# Editing a minibinder against ferrous iron transport protein C

The surface this binder covers on ferrous iron transport protein C from Pseudomonas is mostly helical, with leucine, isoleucine and methionine side chains lying among charged ones. The binder has 74 residues and meets that surface mainly through its first and third helices.

Target sequence: MATLMQIRAALEDGQARGLKQLSRQVDAPPALVEAILERLIALGKVERVAAQSSGGCGGGCKGCAQRDPCAEPEPHFRLR

Starting design: SVEGLSEAEVRRQLRIDYMILPQFGPAHYVERAVRKGKARLMIRLVEDFIEALMDHPGREREHRRRFARRAAAL

Predicted structure:
């Protein structure tokens, strides 16, 4: 089964999934999976979801408006 | 789409597409289309194939046959 179809199958439930998770599920290098996802986004078949970090908003850094928004978050992806 | 890309950029995108879609078929379709100055037509066929796979995944064999027929006709 082609890696593209495996990626589609991993996204079929509508849940947004991260690049590392998808790479493990389809047993393919992250670079290949990312290239496929970029192509699918360009065609309007996949959308990039606002990057999700572990857990919700922690209140530990009050007043720190994140020096650069989402600088380290892992991109997540979902079928459109 | 790939409108606005130079011929070199279209050829590079086709090479990437071939790497990410190994069921794409023999590389000679891509090589021939480039030699005939039809790289833009070929990349449109690739995009149509990808869209069909995403929209109707249960019909992969049908999509592959259609792609091969269209690619051979270039």
């Amino acid at each position: 089964m082609a890696t593209l179809m495996q990626i589609r199958a991993a996204l079929e439930d509508g849940q947004a999934r991260g690049l590392k998770q998808l790479s493990r599920q389809v047993d393919a290098p992250p670079a290949l999976v990312e290239a496929i996802l970029e192509r699918l986004i360009a065609l309007g078949k996949v959308e990039r979801v606002a990057a999700q970090s572990s857990g919700g908003c922690g209140g530990g850094c009050k007043g720190c408006a994140q020096r650069d928004p989402c600088a380290e978050p892992e991109p997540h992806f979902r079928l459109r | 789409s790939v409108e606005g890309l130079s011929e070199a950029e279209v050829r590079r995108q086709l090479r990437i597409d071939y790497m990410i879609l190994p069921q794409f078929g023999p590389a000679h379709y891509v090589e021939r289309a480039v030699r005939k100055g039809k790289a833009r037509l070929m990349i449109r066929l690739v995009e149509d194939f990808i869209e069909a796979l995403m929209d109707h995944p249960g019909r992969e064999r049908e999509h592959r046959r259609r792609f091969a027929r269209r690619a051979a006709a270039l």

All structures and changes in binding described here are computed predictions, not measurements. Each trial edits the running best, initially the starting design, and is compared with it. Edits always refer to binder residues.

## Trial 1

Q: Binder P57 sits in the loop after helix 3 and touches target R8. What does P57L do?

A: It is predicted to be very harmful and is dropped. The binder can no longer be placed reliably on the target. Proline restricts the backbone, so leucine may loosen a turn that supports the interface.

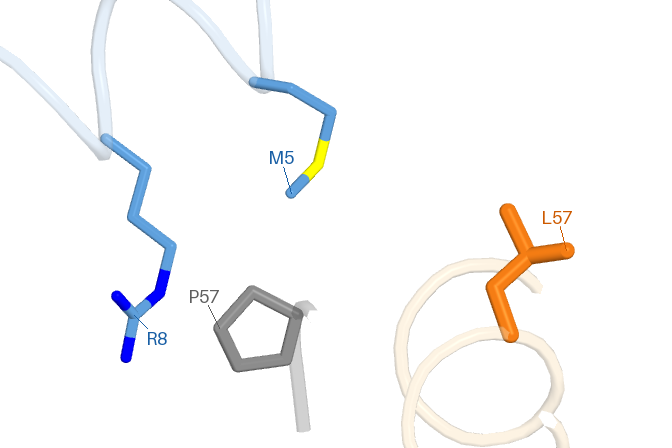
P57L is overlaid on the earlier pose near target M5 and R8, with the old side chain gray, the new one orange and target residues blue. In every panel, a dashed line is a polar contact in that particular model; a bond that most other predictions lack is treated as absent in the text.

## Trial 2

Q: What if P57W puts a broad aromatic ring in place of the same proline beside target R8?

A: This too is predicted to be very harmful, and proline stays. Again no dependable pose emerges. Tryptophan can lie against arginine, but that apparently cannot replace proline's compact shape or backbone constraint.

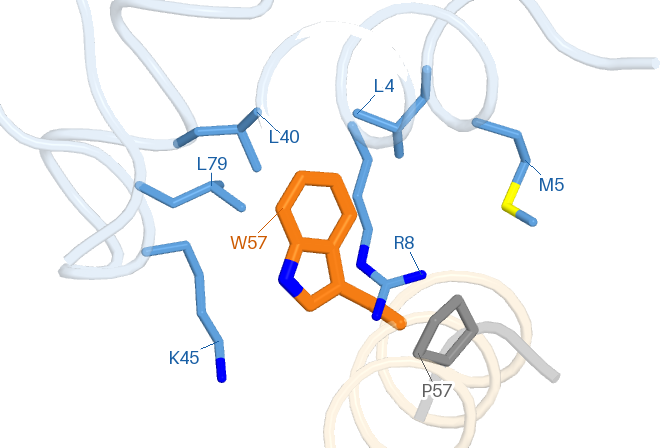
P57W is shown with target L4, M5, R8, L40, K45 and L79.

## Trial 3

Q: On helix 1, binder I20 rests against target L32, I36 and R39. How does the polar edit I20N fare?

A: It is predicted to be harmless, but brings no gain and is not kept. N20 touches only target L32, while binder L21 picks up target I36, perhaps compensating.

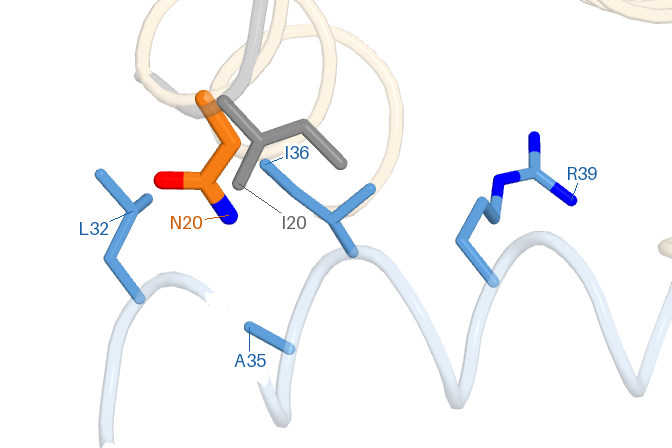
I20N appears beside target L32, A35, I36 and R39.

## Trial 4

Q: Binder D17 on helix 1 forms a salt bridge with target R39, and binder L53 on helix 3 touches target L4 and M5. What follows from D17E/L53M?

A: The pair is predicted to be very harmful and is discarded. E17 touches R39 without the bridge, and M53 keeps only M5. Neighbouring contacts also rearrange. Both longer side chains may fit less well, though this trial cannot separate them.

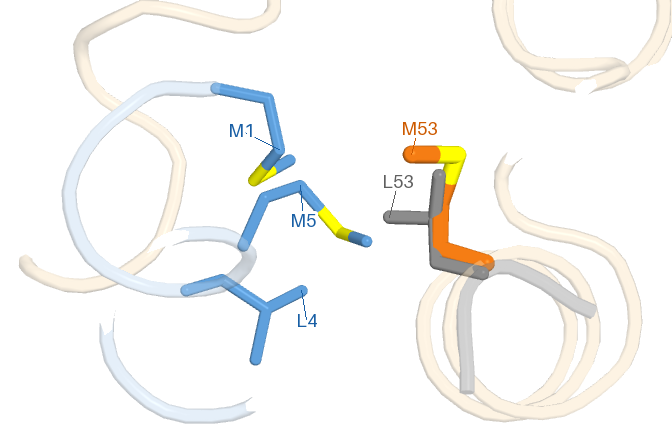
L53M is drawn with target M1, L4 and M5.

## Trial 5

Q: On helix 1, binder Q13 touches target R39, while binder I20 meets target L32, I36 and R39. What about Q13E/I20F?

A: Together they are predicted to be severely harmful, so neither stays. E13 gains a salt bridge and a backbone hydrogen bond to R39, but F20 only grazes target A2 and L4. That change of partners suggests helix 1 sits differently.

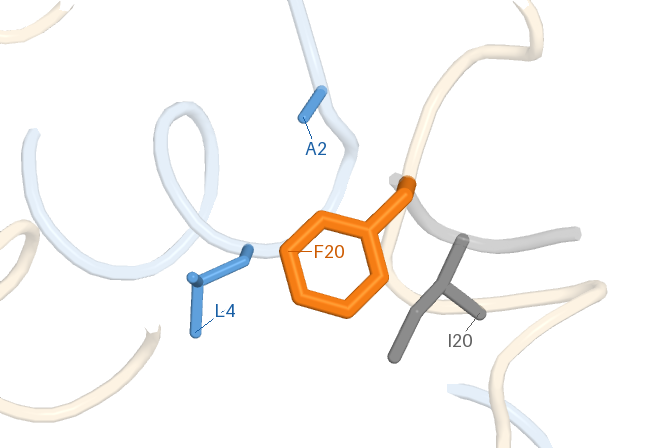
I20F is shown near target A2 and L4, with the old binder overlaid on the new pose.

## Trial 6

Q: What does D17E do alone, lengthening the acid that forms a salt bridge with target R39?

A: It is predicted to be harmful and is set aside. E17 merely brushes R39, and binder E47 stops nestling against that arginine. The extra carbon probably disturbs the local fit. The larger loss in trial 4 suggests that L53M added harm there.

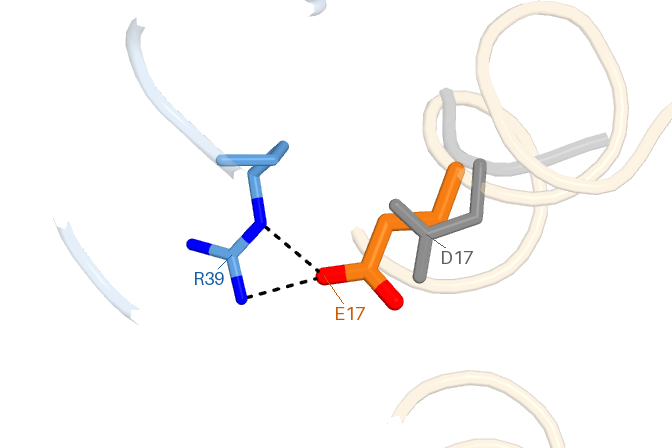
D17E is seen next to target R39.

## Trial 7

Q: Binder D17 pairs with target R39, and binder I20 touches target L32, I36 and R39. How does D17E/I20W turn out?

A: The combination is predicted to be harmful, leaving the running best unchanged. E17 holds the salt bridge this time, and W20 touches L32 and I36 but not R39. Preserving the charge pair is evidently not enough.

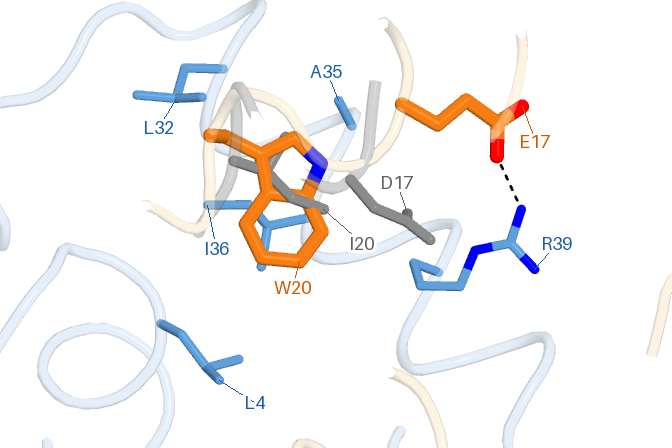
I20W and D17E appear with target L4, L32, A35, I36 and R39.

## Trial 8

Q: Binder Q23 on helix 1 touches target A2. What happens when Q23N shortens it?

A: The edit is predicted to be harmless, without a benefit to carry forward. N23 has no lasting target contact, so the touch on A2 probably contributes little.

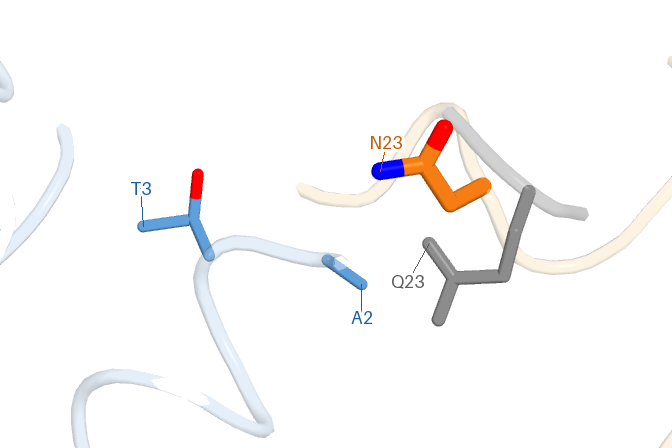
Q23N is drawn beside target A2 and T3.

## Trial 9

Q: Binder H63 on helix 4 has no regular partner on the target. What is the effect of H63R?

A: The prediction is neutral, and histidine stays. R63 also remains off the interface, which likely explains the tolerance. Elsewhere, binder E51 gains target L43 and binder I20 loses target L32.

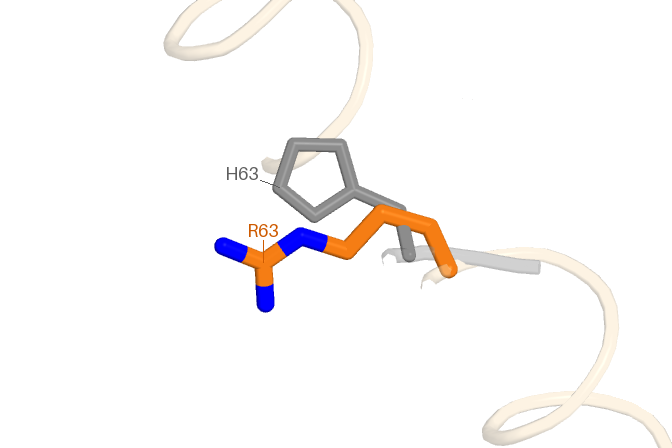
H63R is shown with no target residue near enough to draw.

## Trial 10

Q: Binder L21 on helix 1 touches target L4, and binder P57 touches target R8. What comes of L21I/P57Y?

A: These edits are predicted to be very harmful and are dropped. The pose is too uncertain to read contacts from. Losing proline could suffice, given trials 1 and 2, so the effect of L21I is unknown.

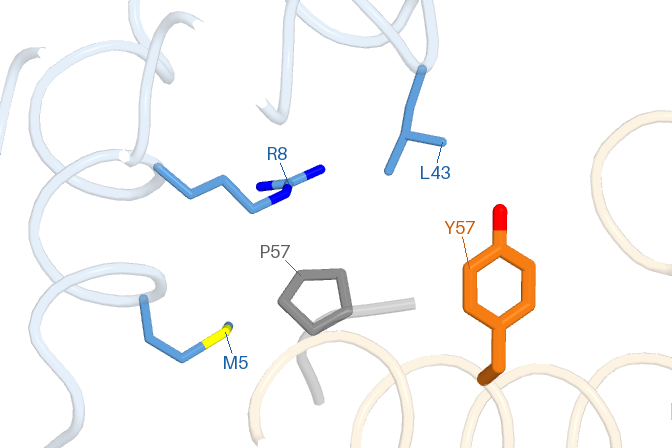
P57Y is overlaid on the earlier pose near target M5, R8 and L43.

## Trial 11

Q: Q13E/P57H changes binder residues that touch target R39 and R8, respectively. How does the design respond?

A: The change is predicted to be strongly harmful and is not adopted. No reliable placement is found. An acid could attract R39, but any such benefit seems outweighed, plausibly by the altered loop.

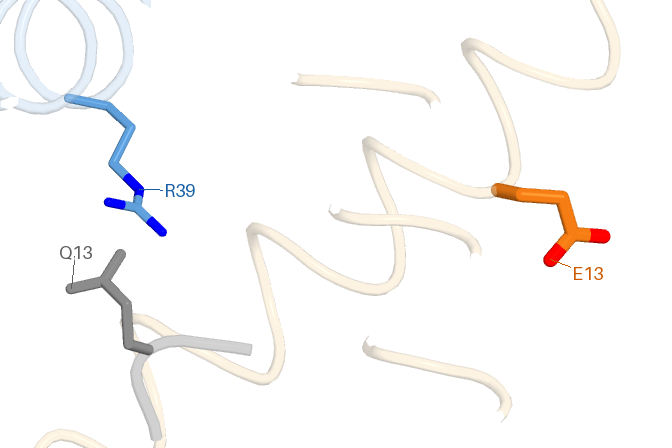
Q13E is overlaid on the earlier pose beside target R39.

## Trial 12

Q: Binder I50 on helix 3 lies against target L43, and binder P57 against target R8. What do two aromatics, I50W/P57Y, bring?

A: They are predicted to be very harmful, and both are discarded. The complex has no trustworthy arrangement. Tryptophan may crowd the interface, but its effect cannot be separated from the loss of proline.

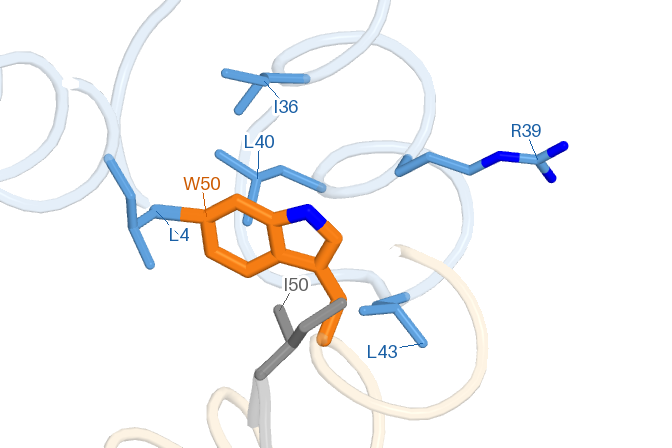
I50W is shown among target L4, I36, R39, L40 and L43.

## Trial 13

Q: Binder L21 touches target L4, while binder D55 on helix 3 forms a salt bridge with target K45. What does L21W/D55W do?

A: The running best stands, as this pair is predicted to be very harmful. W21 has no stable target contact. W55 lies against K45, whose salt bridge passes to binder E51. Either the lost nonpolar contact or the lost acid could be responsible.

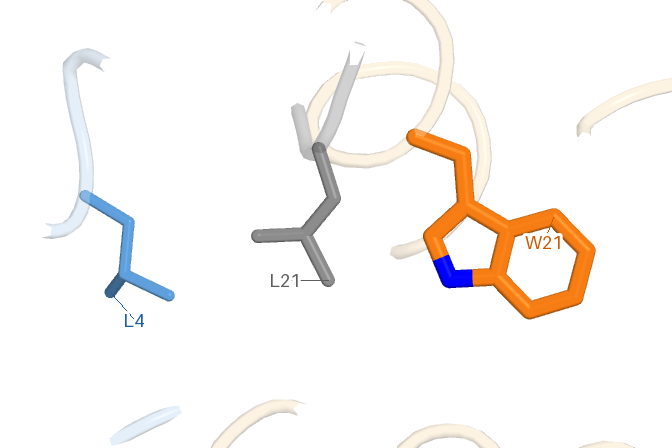
L21W appears with target L4.

## Trial 14

Q: Binder M54 on helix 3 touches target R8, L40 and K45, with a backbone hydrogen bond to R8, and binder L21 meets target L4. What about L21I/M54W?

A: It is predicted to be severely harmful and is dropped. W54 keeps methionine's contacts and adds target L4, V46 and L79. However, I21 disengages, binder I20 loses target L32, and binder L53 loses target M5. The large ring may displace its neighbours, or isoleucine may fit poorly at 21.

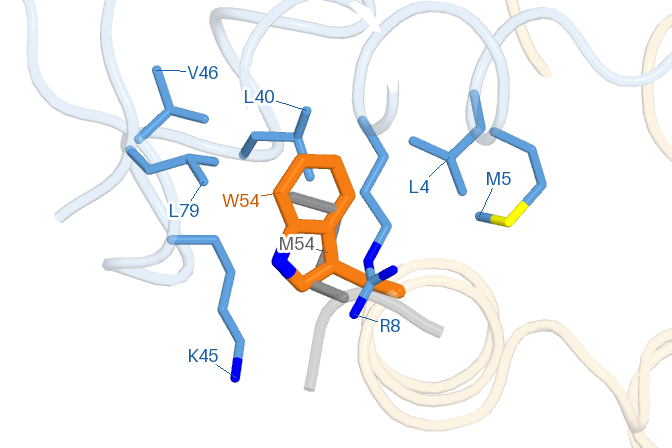
M54W is drawn among target L4, M5, R8, L40, K45, V46 and L79.

## Trial 15

Q: Binder I50 touches target L43. What happens when I50V trims it by one carbon?

A: This edit is predicted to be helpful, and the variant becomes the running best. V50 keeps L43 and also meets target L4. A smaller side chain that is still nonpolar may let helix 3 settle more snugly against these leucines.

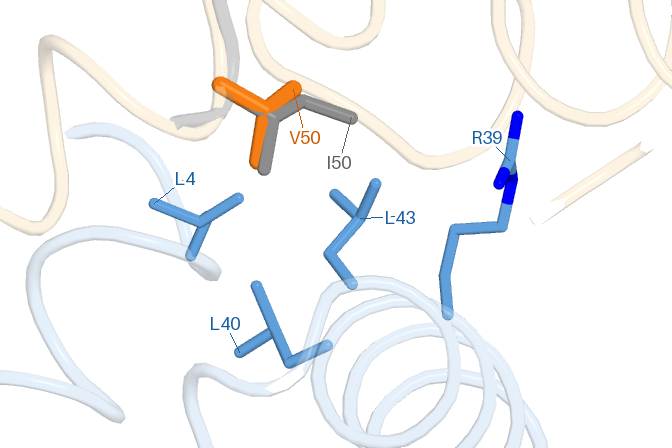
I50V is shown with target L4, R39, L40 and L43.

## Trial 16

Q: Binder L14 on helix 1 makes no consistent contact with the target. How does L14G fare?

A: It is predicted to be very harmful, so leucine stays. G14 has no steady partner either, yet the pose shifts: binder I20 trades target L32 and A35 for R39, and binder M54 loses target L4. Glycine favors helices poorly and removes nonpolar bulk, so it probably weakens the binder's own fold.

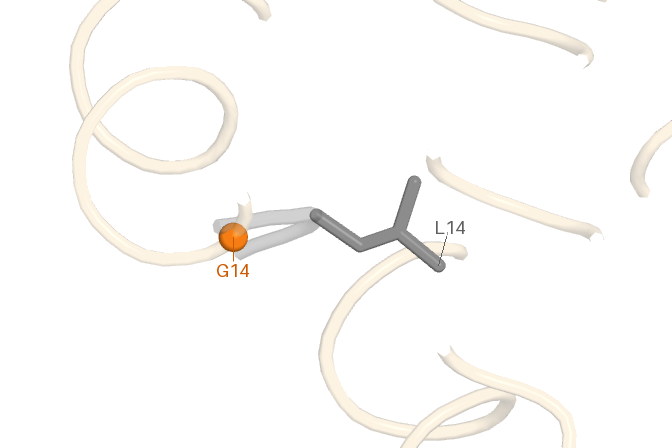
L14G is shown without target residues, none being close enough.

## Trial 17

Q: Binder Q13 touches target R39, and binder E51 on helix 3 touches target K45. What results from Q13H/E51D?

A: The two together are predicted to be very harmful and are not kept. H13 still meets R39, D51 adds a salt bridge to K45, and binder R12 forms one with target E38. Meanwhile binder I20 loses target L32 and A35, and binder E47 no longer rests against R39. These mixed changes do not clearly explain the outcome.

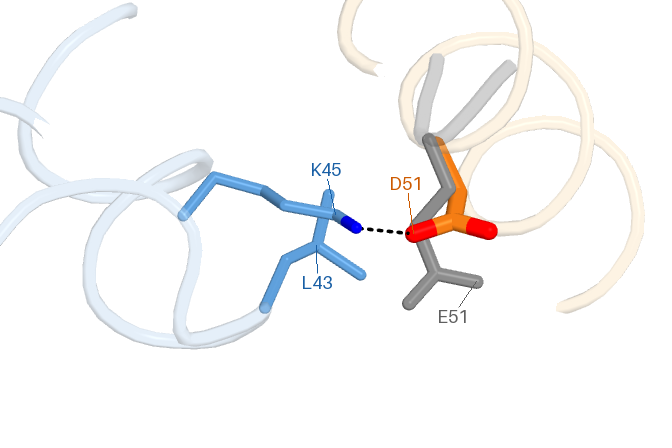
E51D appears beside target L43 and K45.

## Trial 18

Q: Binder V50 touches target L4 and L43, and binder M54 now meets target L4, R8, L40 and K45. What does V50T/M54A do?

A: Predicted to be strongly harmful, it is discarded. The binder has no convincing pose. Threonine brings a hydroxyl to a nonpolar patch and alanine removes most of methionine's reach, so either could undermine the grip of helix 3.

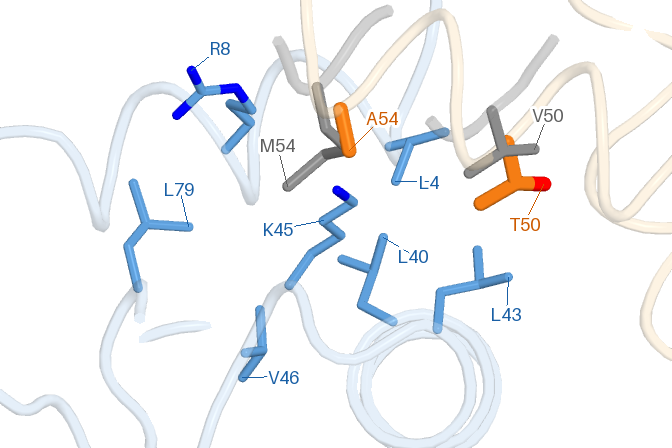
M54A and V50T are drawn with target L4, R8, L40, L43, K45, V46 and L79.

## Trial 19

Q: Binder Q13 touches target R39, and binder D17 forms a salt bridge with it. What follows from Q13R/D17Y?

A: The pair is predicted to be helpful and joins I50V in the running best. Y17 lies against R39 and hydrogen bonds to it, while R13 touches it despite their like charges. Binder E9 gains a salt bridge to R39, and binder R12, also near R39, gains one to target E38. Binder I20 loses target L32 and A35, and binder E47 loses its close packing with R39. The new polar network may outweigh the repulsion, but neither edit can be credited alone.

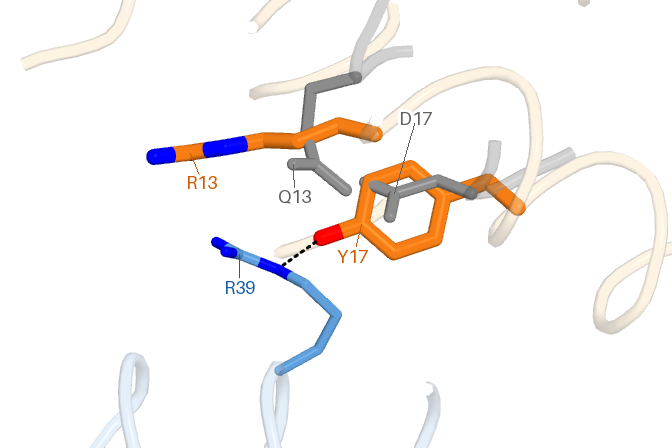
Q13R and D17Y are shown around target R39.

## What this target wants from a binder

The overall best design carries Q13R/D17Y/I50V. It is predicted to bind far better than the starting design, and its interface is modelled with confidence.

Final sequence: SVEGLSEAEVRRRLRIYYMILPQFGPAHYVERAVRKGKARLMIRLVEDFVEALMDHPGREREHRRRFARRAAAL

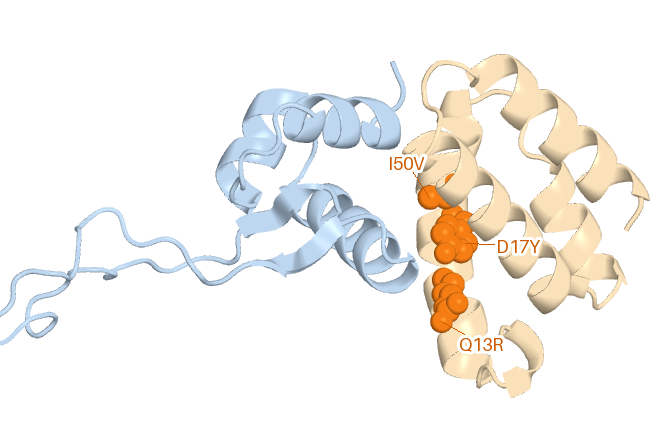
The final complex shows the target in pale blue and the binder in pale orange, with side chains that differ from the start as orange spheres.

The predictions favor moderately sized nonpolar side chains on helix 3, where binder V50, L53 and M54 cover target L4, M5, L40 and L43. Valine at 50 is the only improvement traced to a single edit. Acids flank this patch, with binder E47 pairing with target R39 and binder D55 with target K45.

On helix 1, they favor surrounding target R39 with mixed chemistry: an acid at binder position 9, and arginine at 13 together with tyrosine at 17. Nearby, nonpolar binder I16, M19, I20 and F24 cover target A35, L32, I36 and the area around L4, respectively. Binder positions 20 and 23 each tolerate asparagine, and 63 tolerates arginine.

The predictions also favor keeping binder P57 and L14, probably for the shape they maintain, and, less certainly, L21, which is only edited alongside other positions. They disfavor glutamate at 17 and the tested combinations that put tryptophan on helix 3 or strip away its nonpolar surface. Extra contacts and salt bridges alone are a poor guide here, since several variants gain them and are still predicted to bind much less well.